# Side-chain swaps in an antibody Fv against an ArsR-type protein

The target was a bacterial protein containing an ArsR-type helix-turn-helix domain. Its binding site spanned helices, strands and loops, mixing acidic side chains with small nonpolar patches.

Target sequence: MPEKNPFDHNDIDDVIHGRLRLGIMAYLSSVSPAIFGELRDKVGATDGNLSTHLRKLEEAGYVELEKRFVGRRPQTRIHLTEPGRKAWMGWLDRMQALMRAAE

Starting antibody Fv: VH: QVQLVQSGAEVKKPGSSVKVSCKASGGTFIYHAASWVRQAPGQGLEYLGWIDIEKGTTKYNEKFKGRVTITADKSTSTAYMELSSLRSEDTAVYYCARSWLSSSGVPSNFDYWGQGTMVTVSS VL: DVVMTQSPLSLPVTLGQPASISCRSSQSLLDSDGDTYLYWFQQRPGQSPRRLIYKGSIQASGVPDRFSGSGSGTDFTLKISRVEAEDVGVYYCMQAIQGPPTFGQGTKLEIK

Predicted structure:
Amino acid sequence: MPEKNPFDHNDIDDVIHGRLRLGIMAYLSSVSPAIFGELRDKVGATDGNLSTHLRKLEEAGYVELEKRFVGRRPQTRIHLTEPGRKAWMGWLDRMQALMRAAE
Amino acid sequence: QVQLVQSGAEVKKPGSSVKVSCKASGGTFIYHAASWVRQAPGQGLEYLGWIDIEKGTTKYNEKFKGRVTITADKSTSTAYMELSSLRSEDTAVYYCARSWLSSSGVPSNFDYWGQGTMVTVSS
Amino acid sequence: DVVMTQSPLSLPVTLGQPASISCRSSQSLLDSDGDTYLYWFQQRPGQSPRRLIYKGSIQASGVPDRFSGSGSGTDFTLKISRVEAEDVGVYYCMQAIQGPPTFGQGTKLEIK
């Protein structure tokens, strides 16, 4: 069977490969759940920008947003789902394959 | 937006088989499971089985074991459910739902549902 | 299989008033991972089910704030703080702690 083309950009998960969403997924892969404000600061986003991209990840089923209160303050926690973890690992595998093919 | 689009309504004779498709659009399916649920007219929801889209691993509700076959084509983001040896009691709306397995391997969440496919079994 | 029992099965309510639906499971839905595998779905007339609440109490995205889920162990409640006309339909609880996933019988909410 012919090998898969490692340079085929269509094999890259478009939901993850965006500049900001890549940072979000990378952070959540080691820190989950994450508090909205901490995630925002880590990836260098505004509240609105982060919210928009989190909705895209949520639609893909890669994250879940938990709204809660700590005392009187609202807090949103972002959880990496099992499909999200699989998608992140798949992205890493694709990048590793691309790098090896370029040698 | 994520949509699960199912194949159209079918009218079948007893003893025949039906195959219903469920295609994801506007989102991804490959890292999820597709779960199948049916609803007889005026009745509640009844789980049939699931498939892991990436791996092709299936598990069926034992009530339907031997009659239900669930398959997937990950390249087209489409899942299929085939029910054989149809009886009039199989008349129902058949739904697919996007799901994923818990750490215990149980389909959960069901966050998006297809529009449903009416299957009518009559002579 | 885990048995899910809803009450009431029929729930007539006055517009603007609260509604409460109970769901009881034959075993605990709290998993060792700390999550509670209890879900609530709404099915409006002629439509597919729609997820309202997951993990017992977490509101799904796009669901109005008037819907809330509470409870633990084997006893769960879906509350609608102020019923609106669009809330007419059948509500189902579902467990996903033990395969196969199973549903309650449904609670039909109607405006009286």
């Amino acid at each position: 069977m012919p090998e898969k083309n490692p340079f085929d950009h269509n094999d890259i998960d478009d939901v993850i490969h965006g500049r900001l969403r890549l940072g979000i997924m990378a952070y959540l892969s080691s820190v989950s759940p994450a508090i909205f404000g901490e995630l925002r600061d880590k990836v260098g986003a505004t509240d609105g920008n982060l919210s928009t991209h989190l909705r895209k990840l949520e639609e893909a089923g890669y994250v879940e947003l938990e709204k809660r209160f700590v005392g009187r303050r609202p807090q949103t926690r972002i959880h990496l789902t099992e499909p999200g973890r699989k998608a992140w690992m798949g992205w890493l595998d694709r990048m590793q394959a691309l790098m090896r093919a370029a040698e | 937006q994520v949509q699960l689009v199912q194949s159209g309504a079918e009218v079948k004779k007893p003893g025949s088989s039906v195959k219903v498709s469920c295609k994801a659009s506007g989102g991804t399916f490959i890292y999820h499971a597709a779960s199948w649920v049916r609803q007889a007219p005026g009745q509640g929801l009844e789980y049939l089985g699931w498939i892991d889209i990436e791996k092709g691993t299936t598990k069926y509700n034992e009530k339907f074991k031997g009659r239900v076959t669930i398959t997937a084509d990950k390249s087209t983001s489409t899942a299929y459910m085939e029910l054989s040896s149809l009886r009039s009691e199989d008349t129902a709306v058949y739904y697919c739902a996007r799901s994923w397995l818990s750490s215990s391997g149980v389909p959960s969440n069901f966050d998006y549902w297809g529009q449903g496919t009416m299957v009518t079994v009559s002579s | 299989d885990v048995v899910m029992t809803q009450s009431p099965l029929s729930l007539p309510v006055t517009l603007g008033q609260p509604a409460s639906i109970s769901c009881r499971s034959s075993q605990s839905l709290l998993d060792s991972d700390g999550d509670t595998y209890l879900y609530w779905f709404q099915q409006r007339p002629g439509q597919s089910p729609r997820r309202l609440i997951y993990k017992g109490s977490i509101q799904a995205s796009g669901v109005p704030d008037r819907f809330s889920g509470s409870g633990s162990g084997t006893d769960f409640t879906l509350k609608i703080s102020r019923v609106e006309a669009e809330d007419v339909g059948v509500y189902y609880c579902m467990q996903a702690i033990q395969g196969p996933p199973t549903f309650g019988q449904g609670t039909k909410l109607e405006i009286k």

All structures and binding outcomes here were computed, not measured. Numbering runs sequentially along each chain, without an antibody scheme. Binder residues are marked VH or VL, and unmarked residues belong to the target. Each trial was compared with the parent sequence, the best design so far.

## Trial 1: tyrosine in place of VH Arg98

With this CDR-H3 swap, predicted binding suffered greatly. The arginine had hydrogen-bonded to the backbone of target Glu59 and Ala60, whereas the variant could not be placed reliably. Tyrosine probably could not reproduce the reach and hydrogen-bond donors of arginine.

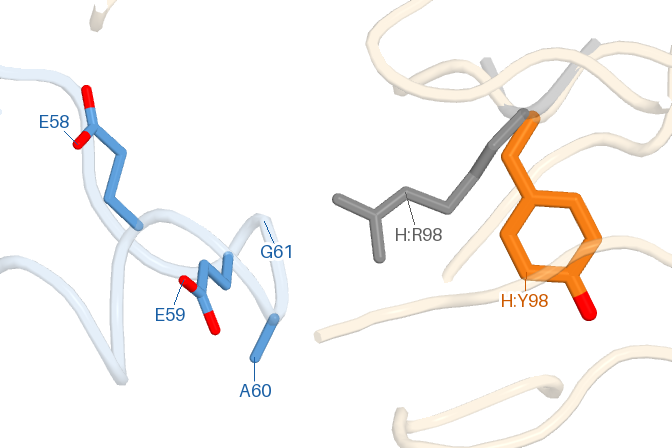
Tyrosine (orange) in place of VH Arg98 (gray), overlaid on the parent pose, with target Glu59 and Ala60 (blue). Each close-up shows one of several predicted models, with close polar atoms joined by dashes; a bond that most other predictions lack is treated as absent in the text.

## Trial 2: arginine in place of VH Trp100

This swap made modelled binding much weaker. The CDR-H3 tryptophan had rested against target Thr81 and Pro83, and no dependable arrangement emerged with arginine. A flexible, charged side chain may have suited that uncharged patch poorly.

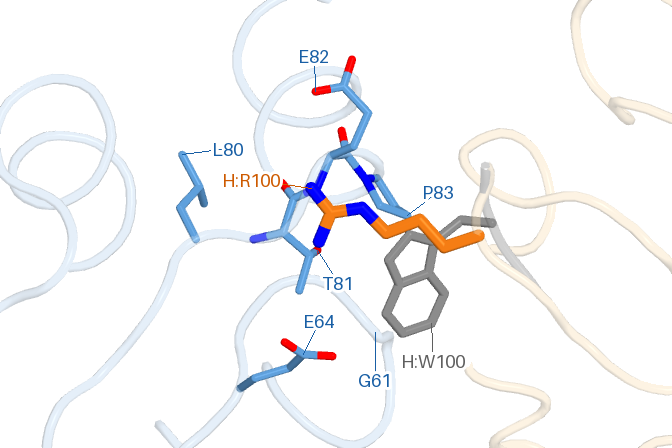
Arginine in place of VH Trp100, overlaid on the parent pose near target Thr81 and Pro83.

## Trial 3: tryptophan in place of VL Tyr54, tyrosine in place of VL Ile58

For this pair, the predicted call was better binding. At framework position 54, tyrosine had touched target Glu64 and hydrogen-bonded to the Leu65 backbone. Tryptophan gave up that bond but spread across Glu64, Glu66 and His79. The new CDR-L2 tyrosine lay against Glu66, as isoleucine had.

Broader aromatic cover of the target's strands plausibly helped, though neither swap was tested alone. Both entered the parent sequence.

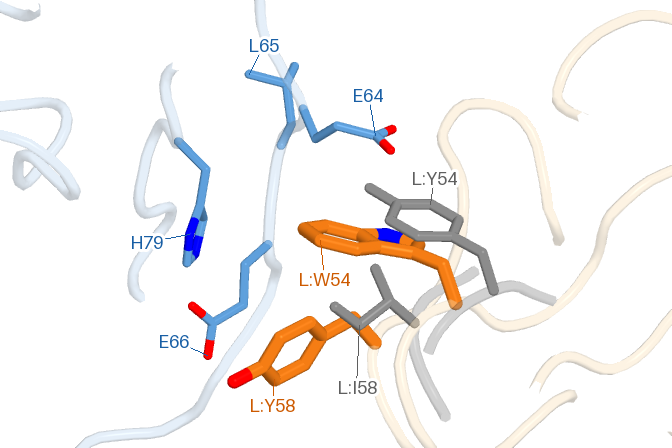
Tryptophan and tyrosine at VL 54 and 58, with target Glu64, Glu66 and His79.

## Trial 4: aspartate in place of VH Tyr31

Following this CDR-H1 swap, the target was predicted to be bound less well than by the parent sequence. The ring had covered target Tyr62, Pro83, Lys86 and Ala87. Aspartate hydrogen-bonded to Tyr62 but brought negative charge near Asp13. Lost packing and repulsion probably outweighed new contacts by VH Thr28 and VL Tyr58.

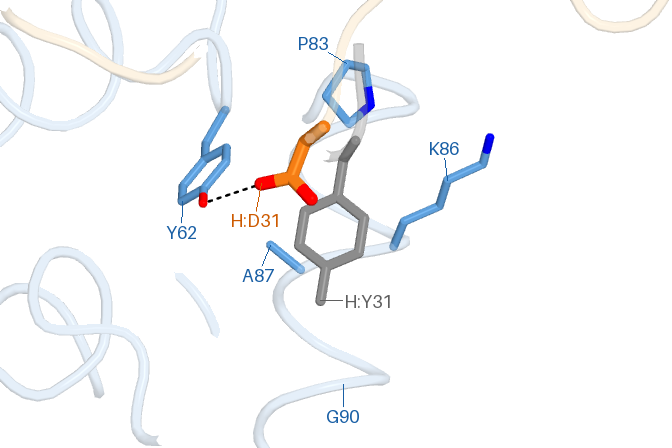
Aspartate in place of VH Tyr31, with target Tyr62, Pro83 and Lys86.

## Trial 5: glutamate in place of VH Tyr31, serine in place of VH Tyr112, alanine in place of VL Tyr58

After these swaps, the binder was expected to hold the target far more loosely. They removed the broad packing of VH Tyr31, the glancing contact of VH Tyr112 with target Glu59, and the VL ring against Glu66. No credible complex remained, perhaps because so much aromatic surface went at once.

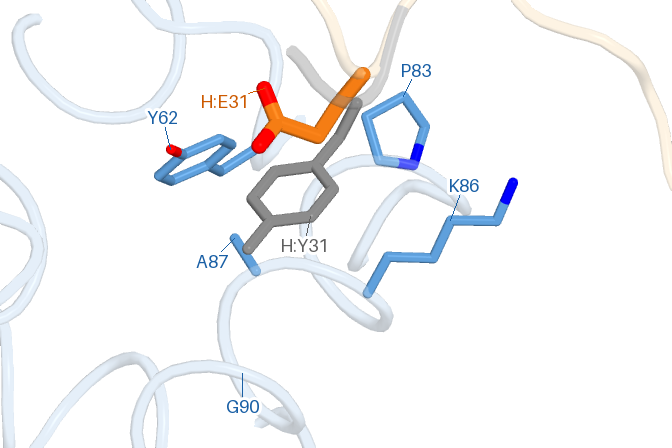
Glutamate in place of VH Tyr31, with target Tyr62, Pro83 and Ala87.

## Trial 6: valines in place of VH Tyr31 and VH His32, serine in place of VH Trp100

With this combination, computed binding suffered badly. All the original rings had leaned on target Pro83, and the variant's position on the target was uncertain. Proline packs well against aromatic faces, so the smaller side chains may have dismantled its cradle.

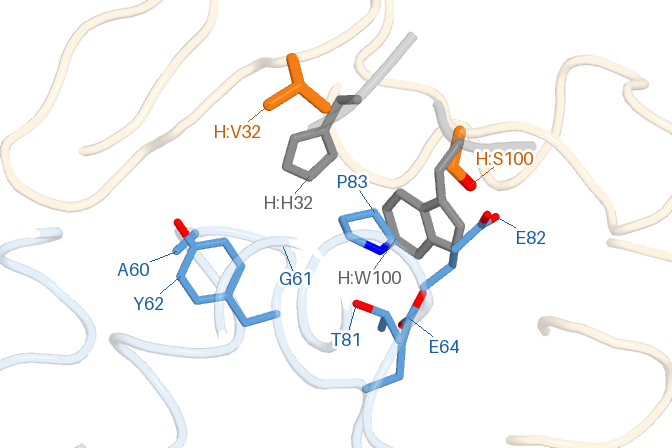
Serine at VH 100 and valine at VH 32, with target Thr81 and Pro83.

## Trial 7: phenylalanine in place of VH His32, glutamine in place of VH Trp100, tyrosine in place of VL Trp54

These swaps made predicted binding weaker. Phenylalanine kept the contact with target Pro83 and added Gly61 and Tyr62. However, glutamine retained Pro83 without Glu64 or Thr81, and tyrosine retained Glu64 without Glu66 or His79.

Elsewhere, VH Arg98 lost its bond to Glu59 and VL Arg51 its salt bridge to Glu64, while other binder residues took up those partners. The rearrangement apparently did not repay the losses.

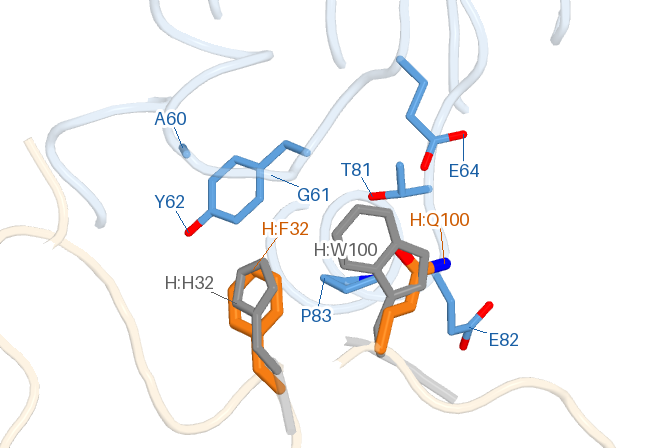
Glutamine at VH 100 and phenylalanine at VH 32, with target Gly61, Tyr62 and Pro83.

## Trial 8: methionine in place of VH Tyr31, serine in place of VH Arg98, valine in place of VL Gln59

The computed call here was far worse binding. The variant had no trustworthy placement. The glutamine had only grazed target Leu65 and Lys67, so the likelier causes were removal of the tyrosine's packing and of the arginine's bond to the Glu59 backbone.

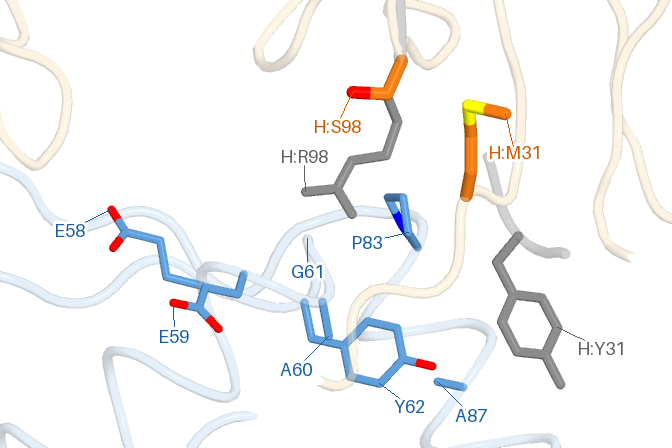
Methionine at VH 31 and serine at VH 98, overlaid on the parent pose near target Glu59, Tyr62 and Pro83.

## Trial 9: valine in place of VH Tyr31, tyrosine in place of VH His32, asparagine in place of VH Arg98

Following these swaps, the target was expected to be bound much less well. The parent's contacts with target Pro83 and Glu59 gave way to an uncertain complex. Asparagine was probably too short to stand in for arginine, and a tyrosine at VH 32 did not rescue the combination.

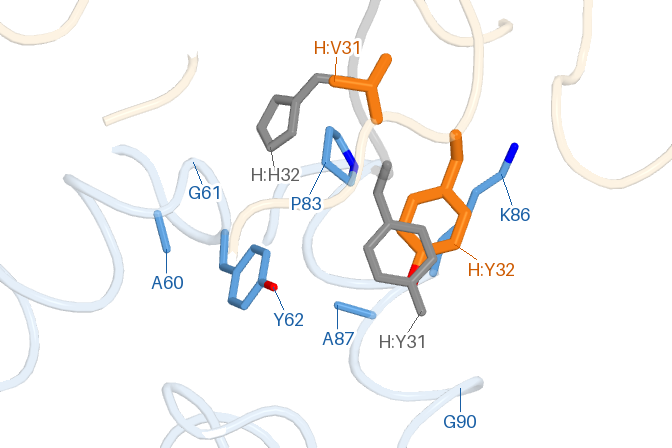
Valine and tyrosine at VH 31 and 32, with target Tyr62 and Pro83.

## Trial 10: glutamate in place of VH Tyr31

After this swap, the modelled binder held the target more loosely. Glutamate still touched target Pro83 and Ala87 and made a backbone hydrogen bond with Lys86, but it lost Tyr62 and, like aspartate, approached Asp13. Charge repulsion again seemed a likely cost. The loss was smaller than in trial 5, suggesting that the accompanying swaps there had added damage.

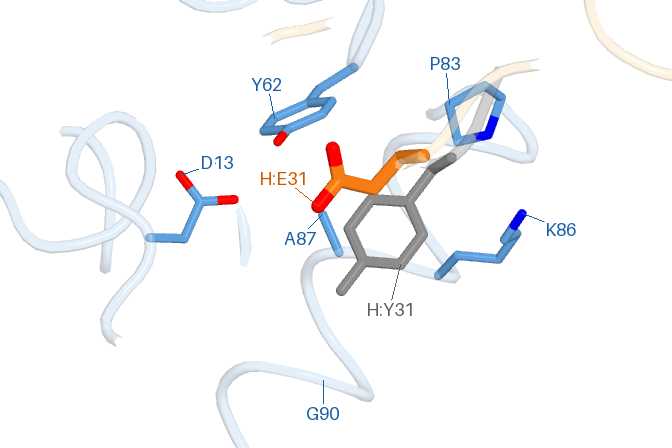
Glutamate in place of VH Tyr31, with target Asp13, Pro83 and Lys86.

## Trial 11: histidine in place of VH Arg98, arginine in place of VH Leu101

With these CDR-H3 swaps, predicted binding suffered severely. The leucine had only skimmed target Glu82, while the original arginine had bonded to the Glu59 backbone. As in every other variant lacking VH Arg98, no convincing complex formed, which pointed to that residue as an anchor.

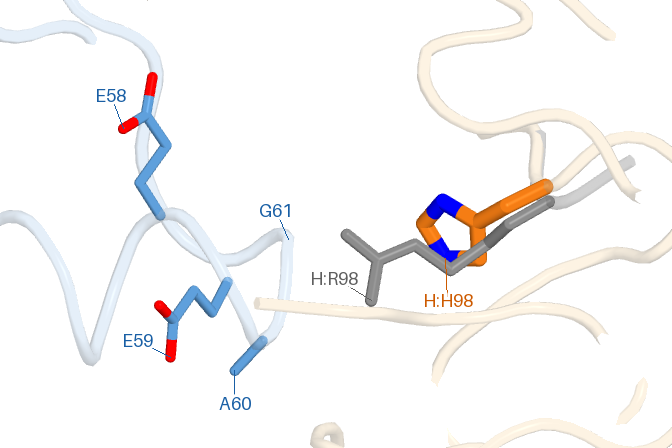
Histidine in place of VH Arg98, with target Glu59 and Ala60.

## Trial 12: phenylalanine in place of VL Gln59

This CDR-L2 swap made computed binding weaker. Both side chains merely brushed target Leu65 and Lys67, and VH His32 gained a contact with Gly61. The contacts did not explain the decline.

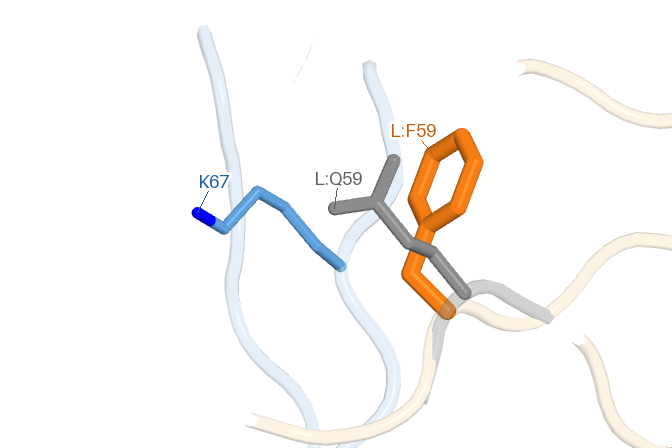
Phenylalanine in place of VL Gln59, with target Lys67.

## Trial 13: phenylalanine in place of VH Ala34

For this CDR-H1 swap, the predicted call was better binding. Neither side chain touched the target consistently, but VH Thr28 now settled against target Ala60 and hydrogen-bonded to its backbone. The larger residue may have acted indirectly by reshaping the loop. It joined the parent sequence.

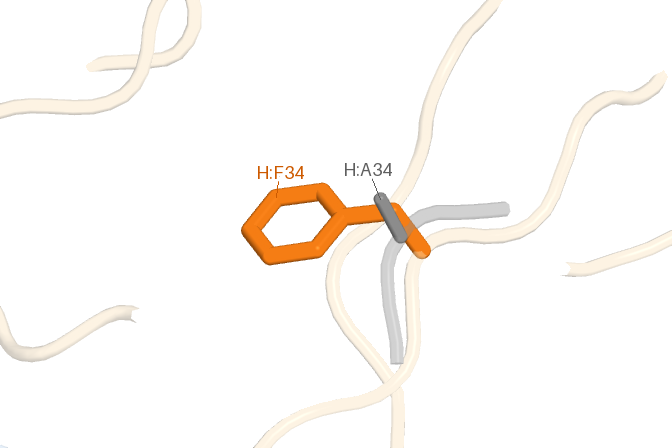
Phenylalanine in place of VH Ala34, with no target residue near enough to draw.

## Trial 14: glutamine in place of VH Trp100, histidine in place of VH Asn109, leucine in place of VL Tyr37

Following these swaps, the target was predicted to be bound better. Glutamine kept the packing on target Thr81 and Pro83, dropped Glu82, and exchanged packing on Glu64 for a hydrogen bond. Histidine both lay against and hydrogen-bonded to Glu64, which asparagine had scarcely reached. VL position 37, in CDR-L1, made no lasting contact before or after.

Surrounding the carboxylate with donors plausibly helped, although no single swap could be credited, and the same glutamine had appeared in the unsuccessful trial 7. All three were carried forward.

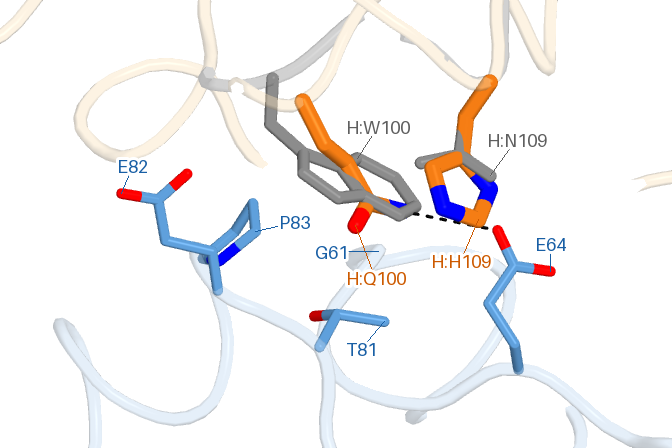
Glutamine and histidine at VH 100 and 109, with target Glu64, Thr81 and Pro83.

## Trial 15: histidine in place of VH Gly27

After this CDR-H1 swap, the binder was expected to grip far more loosely. Glycine had grazed target Glu59 and Ala60, and histidine grazed only Ala60. Neighbouring VH Thr28 lost its hydrogen bond and its packing on Ala60 and Tyr62. Gains elsewhere, including a salt bridge from VH Glu54 to Lys86, did not compensate. Glycine's small size or flexibility probably let the loop seat closely.

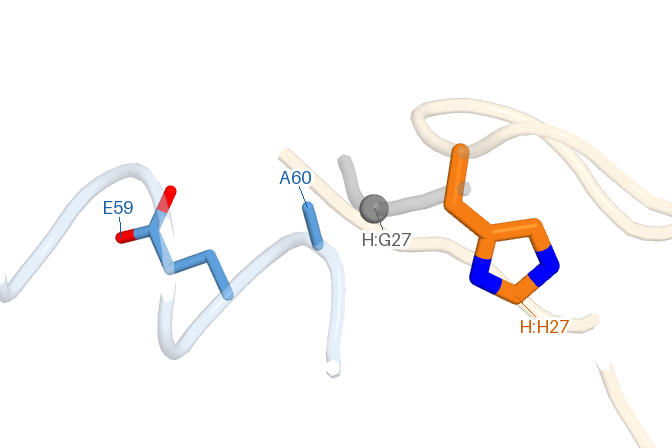
Histidine in place of VH Gly27, with target Glu59 and Ala60.

## Trial 16: tyrosine in place of VH Gln100, asparagine in place of VH His109

With this pair, modelled binding suffered. Tyrosine preserved glutamine's contacts with target Glu64, Thr81 and Pro83, but asparagine surrendered histidine's hold on Glu64. VH His32 also lost its contacts with Ala60 and Gly61. Removing VH His109 was a plausible cause, though the bulkier tyrosine could have contributed.

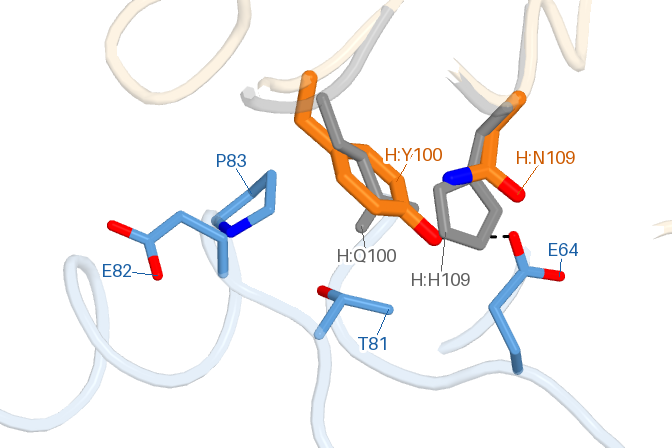
Tyrosine and asparagine at VH 100 and 109, with target Glu64, Thr81 and Pro83.

## The final design

The best design came from trial 14, and its predicted binding was far better than at the start, with a confidently modelled interface. It carried VH Phe34, VH Gln100, VH His109, VL Leu37, VL Trp54 and VL Tyr58.

Final sequence: VH: QVQLVQSGAEVKKPGSSVKVSCKASGGTFIYHAFSWVRQAPGQGLEYLGWIDIEKGTTKYNEKFKGRVTITADKSTSTAYMELSSLRSEDTAVYYCARSQLSSSGVPSHFDYWGQGTMVTVSS VL: DVVMTQSPLSLPVTLGQPASISCRSSQSLLDSDGDTLLYWFQQRPGQSPRRLIWKGSYQASGVPDRFSGSGSGTDFTLKISRVEAEDVGVYYCMQAIQGPPTFGQGTKLEIK

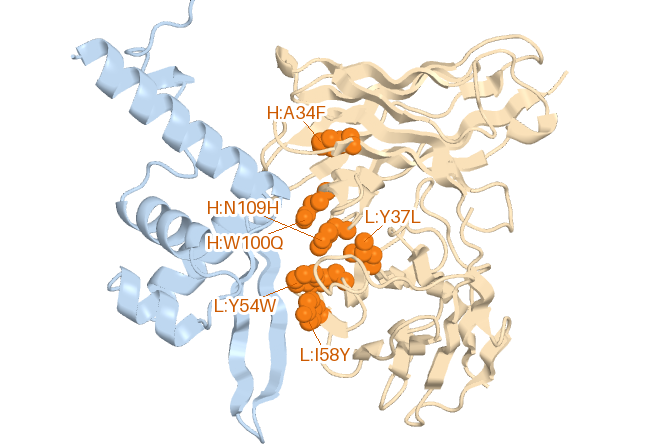
The final complex, with the target pale blue, the binder pale orange and the changed side chains as orange spheres.

## What this target wanted from a binder

The predictions favored hydrogen-bond donors facing the target backbone at Glu59 and Ala60, above all VH Arg98, supported by VH Thr28 and VH His32. Around target Pro83 they favored rings at VH 31 and 32, in a loop with glycine at VH 27 and phenylalanine at VH 34.

At target Glu64, the favored combination was the donors VH Gln100 and VH His109 with a salt bridge from VL Arg51. Beside them, broad aromatics at VL 54 and 58 covered Glu66 and His79.

The predictions argued against acids at VH 31 near target Asp13, arginine at VH 100, histidine at VH 27, phenylalanine at VL 59, replacing VH Arg98, and stripping several interface rings together.